Nanobody substitutions against a bacterial toxin

The target is a bacterial toxin, or one domain of it: MASTGVHPRVCLRHPELSEDDVLAAWKGVIASSPRLQKDRDEYVAVGFDGNGRLLEMVAVRGANGHWLIYHAMTPPSARTLGELGMGR

The starting nanobody, numbered sequentially like the target: QVQLVESGGGLVQAGGSLRLSCTASGRTSSIYPIAWFRQAPGKEREFLATVLWGNDRTYYMDSVKGRFTISRDKGKNTVYLQMDSLKPEDTAVYYCTALLREDLSIPYWGQGTQVTVSS

The two are predicted to dock like this:
């Protein structure tokens, strides 16, 4: 897998998450969808971290194939679950 | 309050099979997703597989896809992990976890069951 980074804002805004939690959830993605963006390659995803929490994440894929996760939170919002077809 | 108990672990030869059980008690009507994790000695816990919302939608990590199968017993609040074609690298403590549908922020964990696969 190409390298994956976590934007510093993620853990600053969500101190209950560590970078390792987010990276674990990225490896444990169970659903994802591309977003239609004209100027970037963006994906929304949901996955399980190593502590059993379900995280939503948004990441961009750079031109070199590397990922930057710039949003993560737990639990996923209802909007995100709906977007991924995971609605209750 | 939800309580989870894993069972079914043990020692098997490589190539063998085991079926793990995760039985939930307490307020169990809203305890999906249920997921299986494992932790080998000296390693971080890893997610393996999940069943969502108490339905047939399941997801497996590539390392176990095709070898492990989640199923559930509709009447007993029990979820199973059937493990076939076991390898020594599957040796670990296996845990089930559950999230409440009303509040996905608090995972519940069982105490774990040991699986040892000898070569």
């Amino acid at each position: 897998m190409a390298s994956t980074g976590v934007h510093p804002r993620v853990c600053l805004r969500h101190p209950e998450l560590s970078e390792d939690d987010v990276l674990a959830a990225w490896k444990g993605v169970i659903a994802s969808s591309p977003r239609l963006q004209k100027d970037r390659d963006e994906y929304v995803a949901v996955g399980f971290d190593g502590n059993g929490r379900l995280l939503e994440m948004v990441a961009v894929r750079g031109a070199n194939g590397h990922w930057l996760i710039y949003h993560a939170m737990t639990p996923p919002s209802a909007r995100t679950l709906g977007e991924l077809g995971m609605g209750r | 309050q939800v309580q989870l108990v894993e069972s079914g672990g043990g020692l098997v030869q490589a190539g063998g099979s085991l079926r793990l059980s995760c039985t939930a008690s307490g307020r169990t009507s809203s305890i999906y997703p249920i997921a299986w994790f494992r932790q080998a000695p000296g390693k971080e816990r890893e997610f393996l597989a999940t069943v969502l919302w108490g339905n047939d939608r399941t997801y497996y990590m590539d390392s176990v896809k095709g070898r492990f199968t989640i199923s559930r017993d509709k009447g007993k609040n029990t979820v199973y992990l059937q493990m076939d074609s076991l390898k020594p690298e599957d040796t670990a403590v296996y845990y089930c976890t559950a999230l409440l549908r009303e509040d996905l922020s608090i995972p519940y964990w069982g105490q774990g069951t040991q699986v040892t696969v000898s070569s």

All structures and binding effects here are computed predictions, not experimental findings.

1. Q: With S29F in CDR1 and R101D in CDR3, would you predict a stronger or weaker binder? A: Stronger. Position 29 has no steady target contact either way, and D101 loses R101's backbone hydrogen bond to target R88. Binder W53 picks up packing against R88, while binder P33 and L104 lose theirs on target F48 and P75. Removing a positive charge near R88 may help, but neither substitution is tested alone. This variant becomes the current lead.

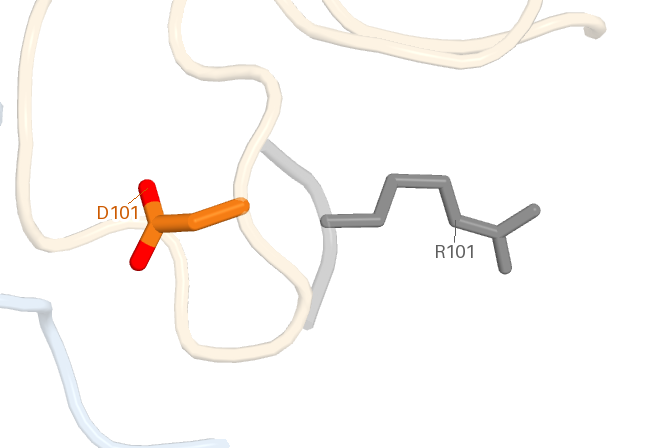
R101D, with the old binder overlaid on the new pose, old side chain gray and new orange; target residues, blue in other close-ups, are too distant to appear. The close-ups each come from a single predicted structure, whose polar contacts are dashed; the discussion ignores those that don't recur across predictions.

2. Q: Is predicted binding gained or reduced with L104I in CDR3? A: Gained. Leucine only grazes target P75 and R88, whereas isoleucine packs against P75. Branching nearer the backbone probably suits the proline ring better. I104 joins the current lead.

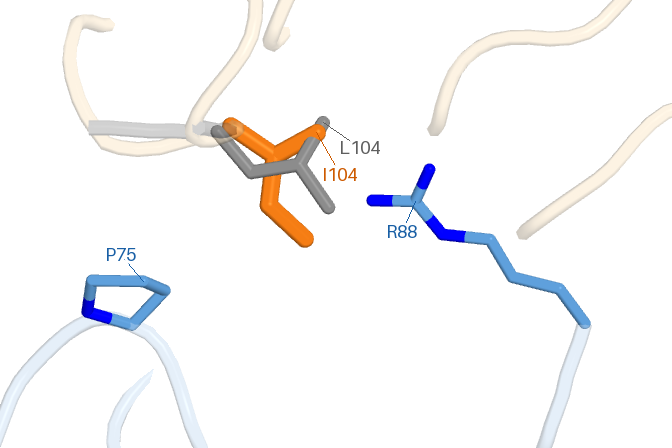
L104I beside target P75 and R88.

3. Q: Is a variant with Y59F in CDR2 and L100D in CDR3 worth pursuing for binding? A: No, it is predicted to bind far worse. Without its hydroxyl, residue 59 keeps target I30 but loses M86, and binder P107 leaves target N51. Position 100 has no steady target contact either way, so any harm from the new charge may be indirect. The current lead stands.

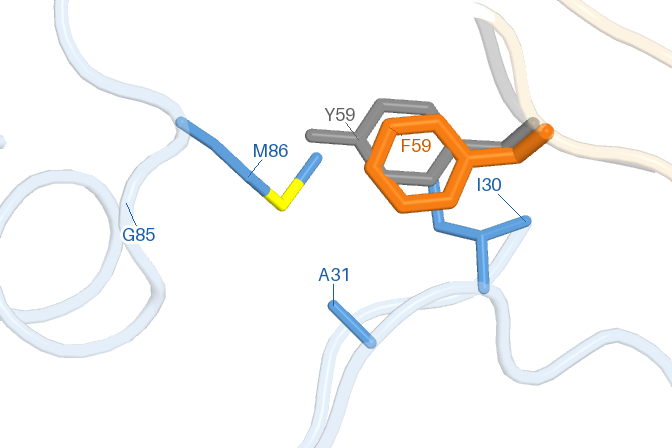
Y59F with target I30, A31, G85 and M86.

4. Q: How does Y59F with I106M in CDR3 affect recognition of the target? A: Predicted recognition suffers badly, and the pair is dropped. F59 again holds target I30 without M86, and binder P107 again loses target N51. Neither isoleucine nor methionine at 106 steadily touches the target. The contacts cannot tell us which substitution is responsible.

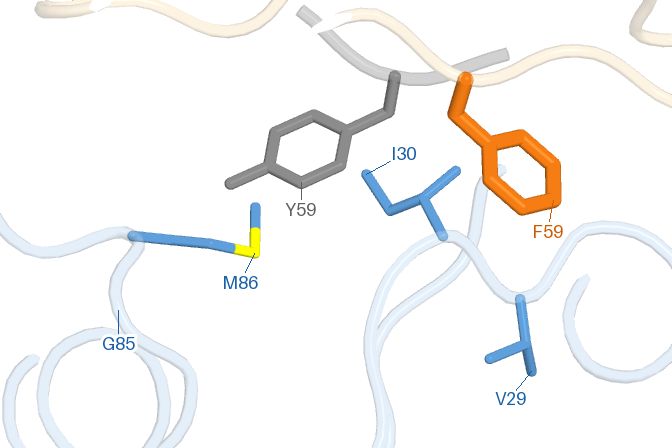
Y59F with target V29, I30, G85 and M86.

5. Q: Is the interaction likely to be reinforced by R57T and Y59S, both in CDR2? A: No, it is predicted to be severely undermined. R57 hydrogen-bonds to the backbone of target G85 and G87, which the shorter threonine apparently cannot reach. S59 retains target I30 but not M86. Binder R45 and W53 also lose hydrogen bonds to target G50 and M86, despite new packing elsewhere. Neither substitution is kept.

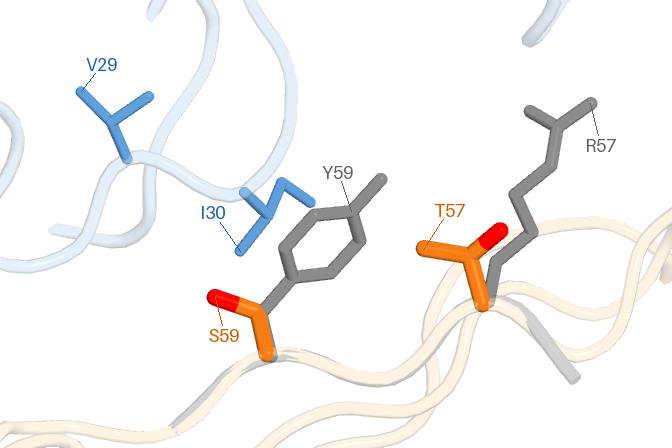
R57T and Y59S near target V29 and I30, with the old binder overlaid on the new pose.

6. Q: For binding, is L52I in CDR2 an upgrade or a downgrade? A: A large predicted downgrade. Leucine packs against both target F48 and M86, isoleucine against M86 alone. Binder P33 gains packing, but R45 and W53 lose their hydrogen bonds to the target backbone. The side chains are equal in size, so the cost may come from the surrounding rearrangement. L52 stays.

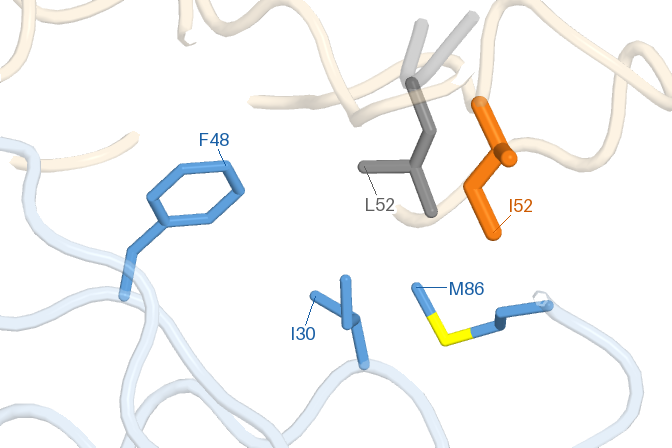
L52I among target I30, F48 and M86.

7. Q: With L99F and P107G in CDR3, would you expect a stronger or weaker binder? A: Much weaker in the prediction, which finds no reliable binding pose. In the current lead, L99 brushes target F48, G52 and L54, while P107 rests on target N51, G52 and R53. Replacing rigid proline with glycine could loosen the loop, though the bulkier F99 may contribute. Both are discarded.

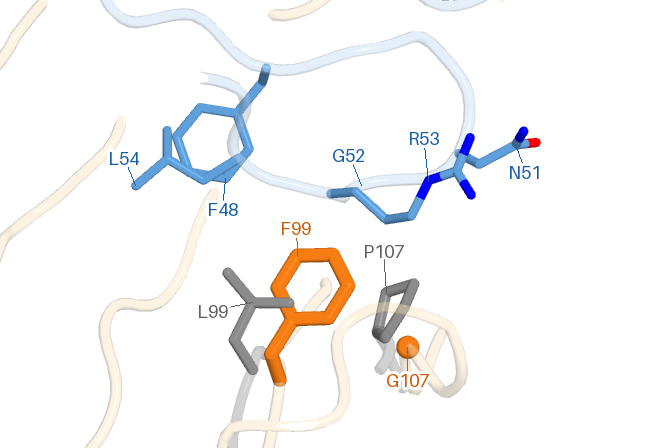
L99F and P107G, overlaid on the earlier design's pose, with target F48, N51, G52, R53 and L54.

8. Q: Is modelled binding gained or reduced with T50A in CDR2 and P107T in CDR3? A: Greatly reduced. T50 touches target I30 and F48, but the smaller alanine reaches only F48. T107 hydrogen-bonds to target G52's backbone and packs there, yet gives up N51 and R53. The new bond seemingly cannot repay the lost packing, and the current lead holds.

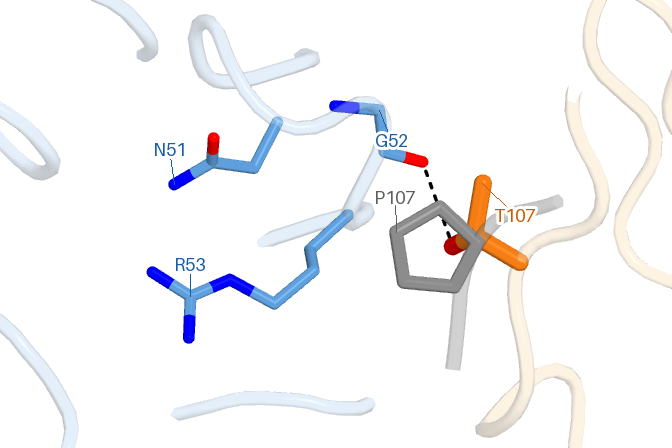
P107T beside target N51, G52 and R53.

9. Q: Is Y59F with S105D in CDR3 worth pursuing for binding? A: No, predicted binding is far worse, with no dependable pose. In the current lead, Y59 lies against target I30 and M86, and S105 against target P75. A carboxylate may sit poorly beside that nonpolar ring, but without a pose this remains conjecture. The variant is set aside.

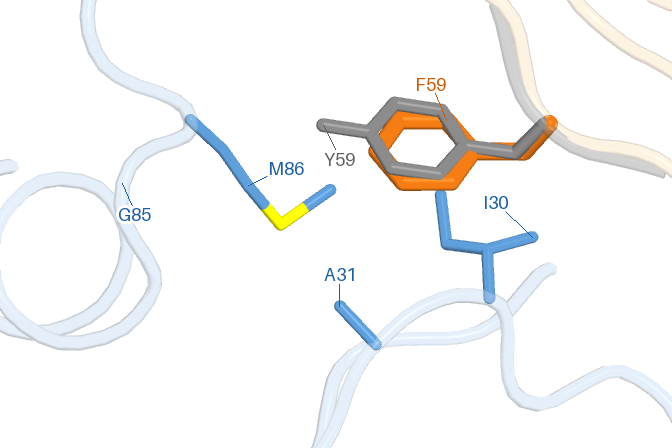
Y59F, overlaid on the earlier design's pose, with target I30, A31, G85 and M86.

10. Q: What do I104L and S105H in CDR3 do to recognition? A: Predicted recognition suffers, so neither is adopted. H105 packs on target P75 as serine does, but L104 returns to skimming P75 and R88, and binder P107 loses target N51. This agrees with the preference for isoleucine in variant 2, leaving histidine's own effect unclear.

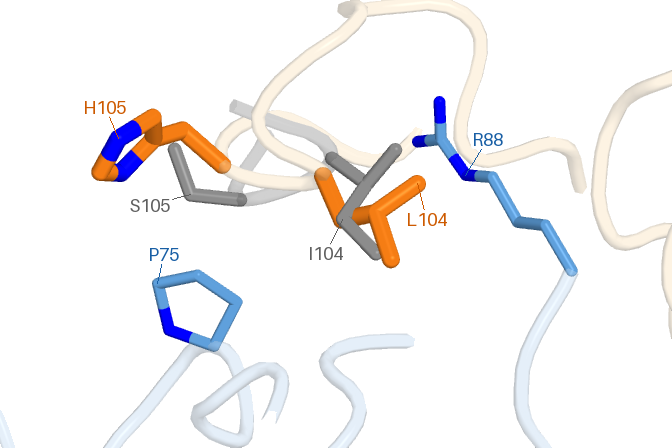
I104L and S105H beside target P75 and R88.

11. Q: Is T50G in CDR2 likely to reinforce the interaction? A: No, it is predicted to undermine it. Glycine has no side chain to pack against target I30 and F48, and binder S105 also slips off target P75. Threonine presumably fills useful space against this hydrophobic patch, and it is retained.

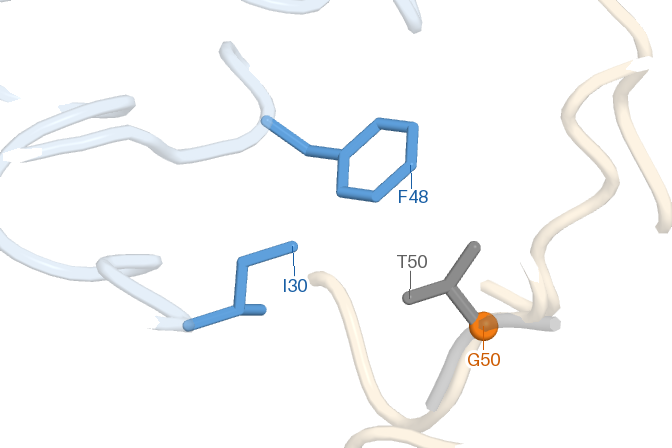
T50G facing target I30 and F48.

12. Q: Are L99I and P107N in CDR3 together an upgrade or a downgrade for binding? A: A steep predicted downgrade, with the binder in a different pose. Residue 99 leaves the edge of target F48, G52 and L54 for V29. N107 abandons target N51, G52 and R53 and hydrogen-bonds to target S32. Losing proline may again unsettle CDR3. The current lead is unchanged.

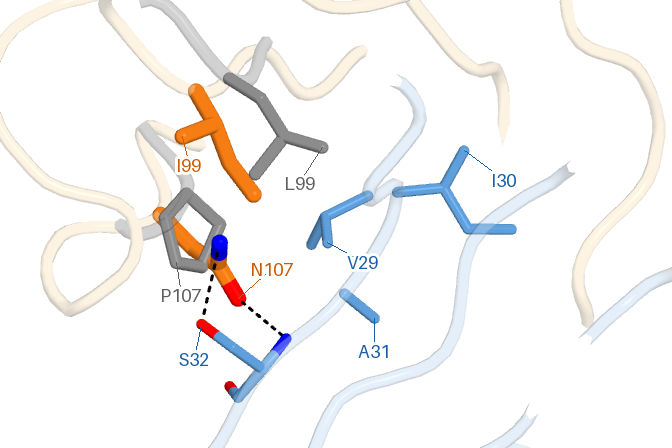
L99I and P107N near target V29, I30, A31 and S32, with the old binder overlaid on the new pose.

13. Q: With P33I in CDR1 and Y59F in CDR2, would you predict a stronger or weaker binder? A: Stronger. P33 has no steady contact in the current lead, whereas I33 packs against target F48. F59 trades target M86 for V29 and keeps I30, all hydrophobic partners. Binder Y32 takes over from W53, hydrogen-bonding to target M86's backbone and packing on R88, and binder R57 gains a bond to target L84's backbone. Since Y59F accompanies earlier losses, its partner substitution seems to matter, although P33I is never tested alone. The pair enters the current lead.

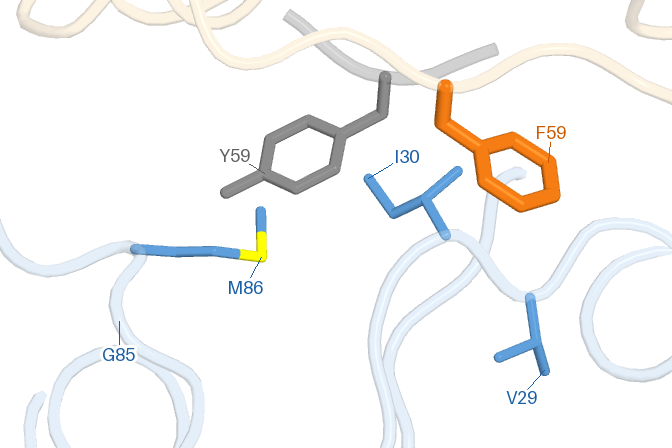
Y59F with target V29, I30, G85 and M86.

14. Q: Is predicted binding gained or reduced with S105Y and P107G in CDR3? A: Sharply reduced. Tyrosine packs on the same target P75 as serine, while G107 loses proline's contact with target G52. That small loss hardly explains the drop, so added loop flexibility may be involved. Neither is carried forward.

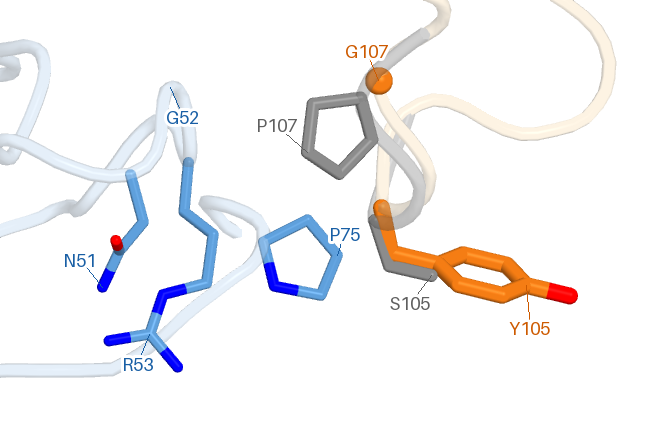
S105Y and P107G with target N51, G52, R53 and P75.

15. Q: Is the CDR2 pair L52V and F59I worth pursuing? A: Not for binding, which is predicted to be about the same. The shorter V52 only skims target M86, and I59 keeps target I30 but releases V29. Binder R57 and M61 lose target G85 and K27, while binder L99 gains packing on target F48, perhaps compensating. The current lead stays.

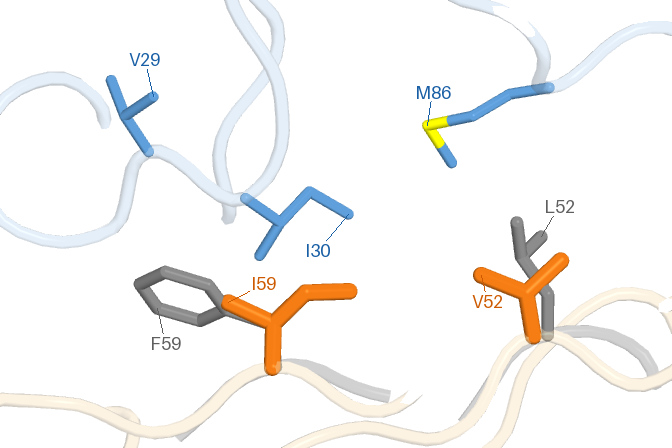
L52V and F59I with target V29, I30 and M86.

16. Q: How do L52F in CDR2 and D101E in CDR3 affect recognition? A: Predicted recognition looks essentially the same. F52 packs on target M86 as leucine does. In the current lead, D101 now forms a salt bridge and a backbone hydrogen bond with target R88; the longer glutamate keeps both and adds packing. Either acid seems to suit that arginine. With no clear gain, the pair is not adopted.

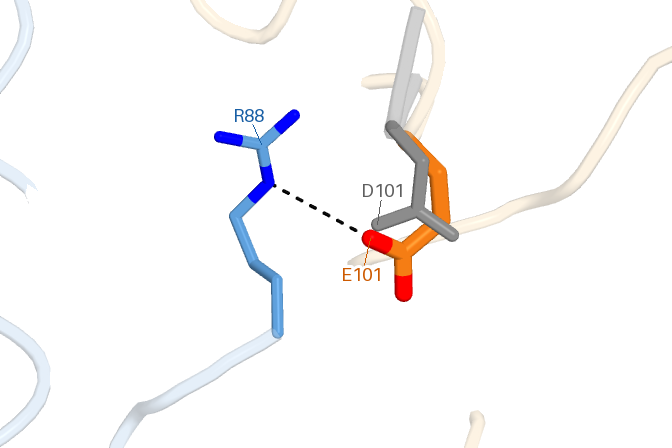
D101E beside target R88.

17. Q: Are R57S in CDR2 and L99F in CDR3 likely to reinforce the interaction? A: No, the prediction is that they weaken it greatly. Serine loses arginine's hydrogen bonds to the backbone of target L84 and G85, and residue 99 shifts from target L54 to F48. Binder D101's backbone bond and I104's packing with target R88 also go. As in variant 5, shortening residue 57 is a plausible cause, though not an isolated one. Both are left out.

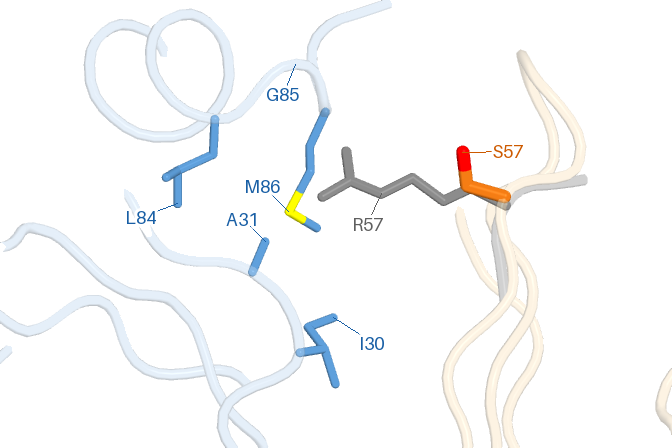
R57S with target I30, A31, L84, G85 and M86.

The best design overall is variant 13, carrying S29F, P33I, Y59F, R101D and L104I. It is predicted to bind far better than the starting nanobody, with a confidently modelled interface: QVQLVESGGGLVQAGGSLRLSCTASGRTFSIYIIAWFRQAPGKEREFLATVLWGNDRTFYMDSVKGRFTISRDKGKNTVYLQMDSLKPEDTAVYYCTALLDEDISIPYWGQGTQVTVSS

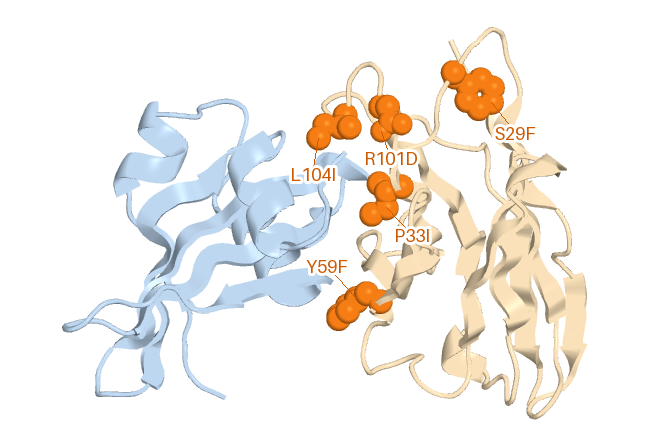
The final complex, target pale blue and binder pale orange, with side chains that differ from the start as orange spheres.

The predictions favor hydrophobic cover over target V29, I30 and F48, supplied by binder I33, A35, F37, F47, T50 and F59. Target M86 takes a nonpolar side chain at binder 52, and target P75 prefers isoleucine to leucine at binder 104. The neighboring polar groups suit binder R57 reaching the backbone of target L84 and G85, Y32 bonding to that of M86, and an acid at 101 facing target R88. Binder P107 and framework W109 cover the target's N51–G52 turn.

The predictions argue against glycine at binder 50 and against L52I, even though valine and phenylalanine at 52 are tolerated in other combinations. Every variant that shortens R57 or replaces L99, S105 or P107 also fares worse, but each includes a second substitution, so those warnings are less certain.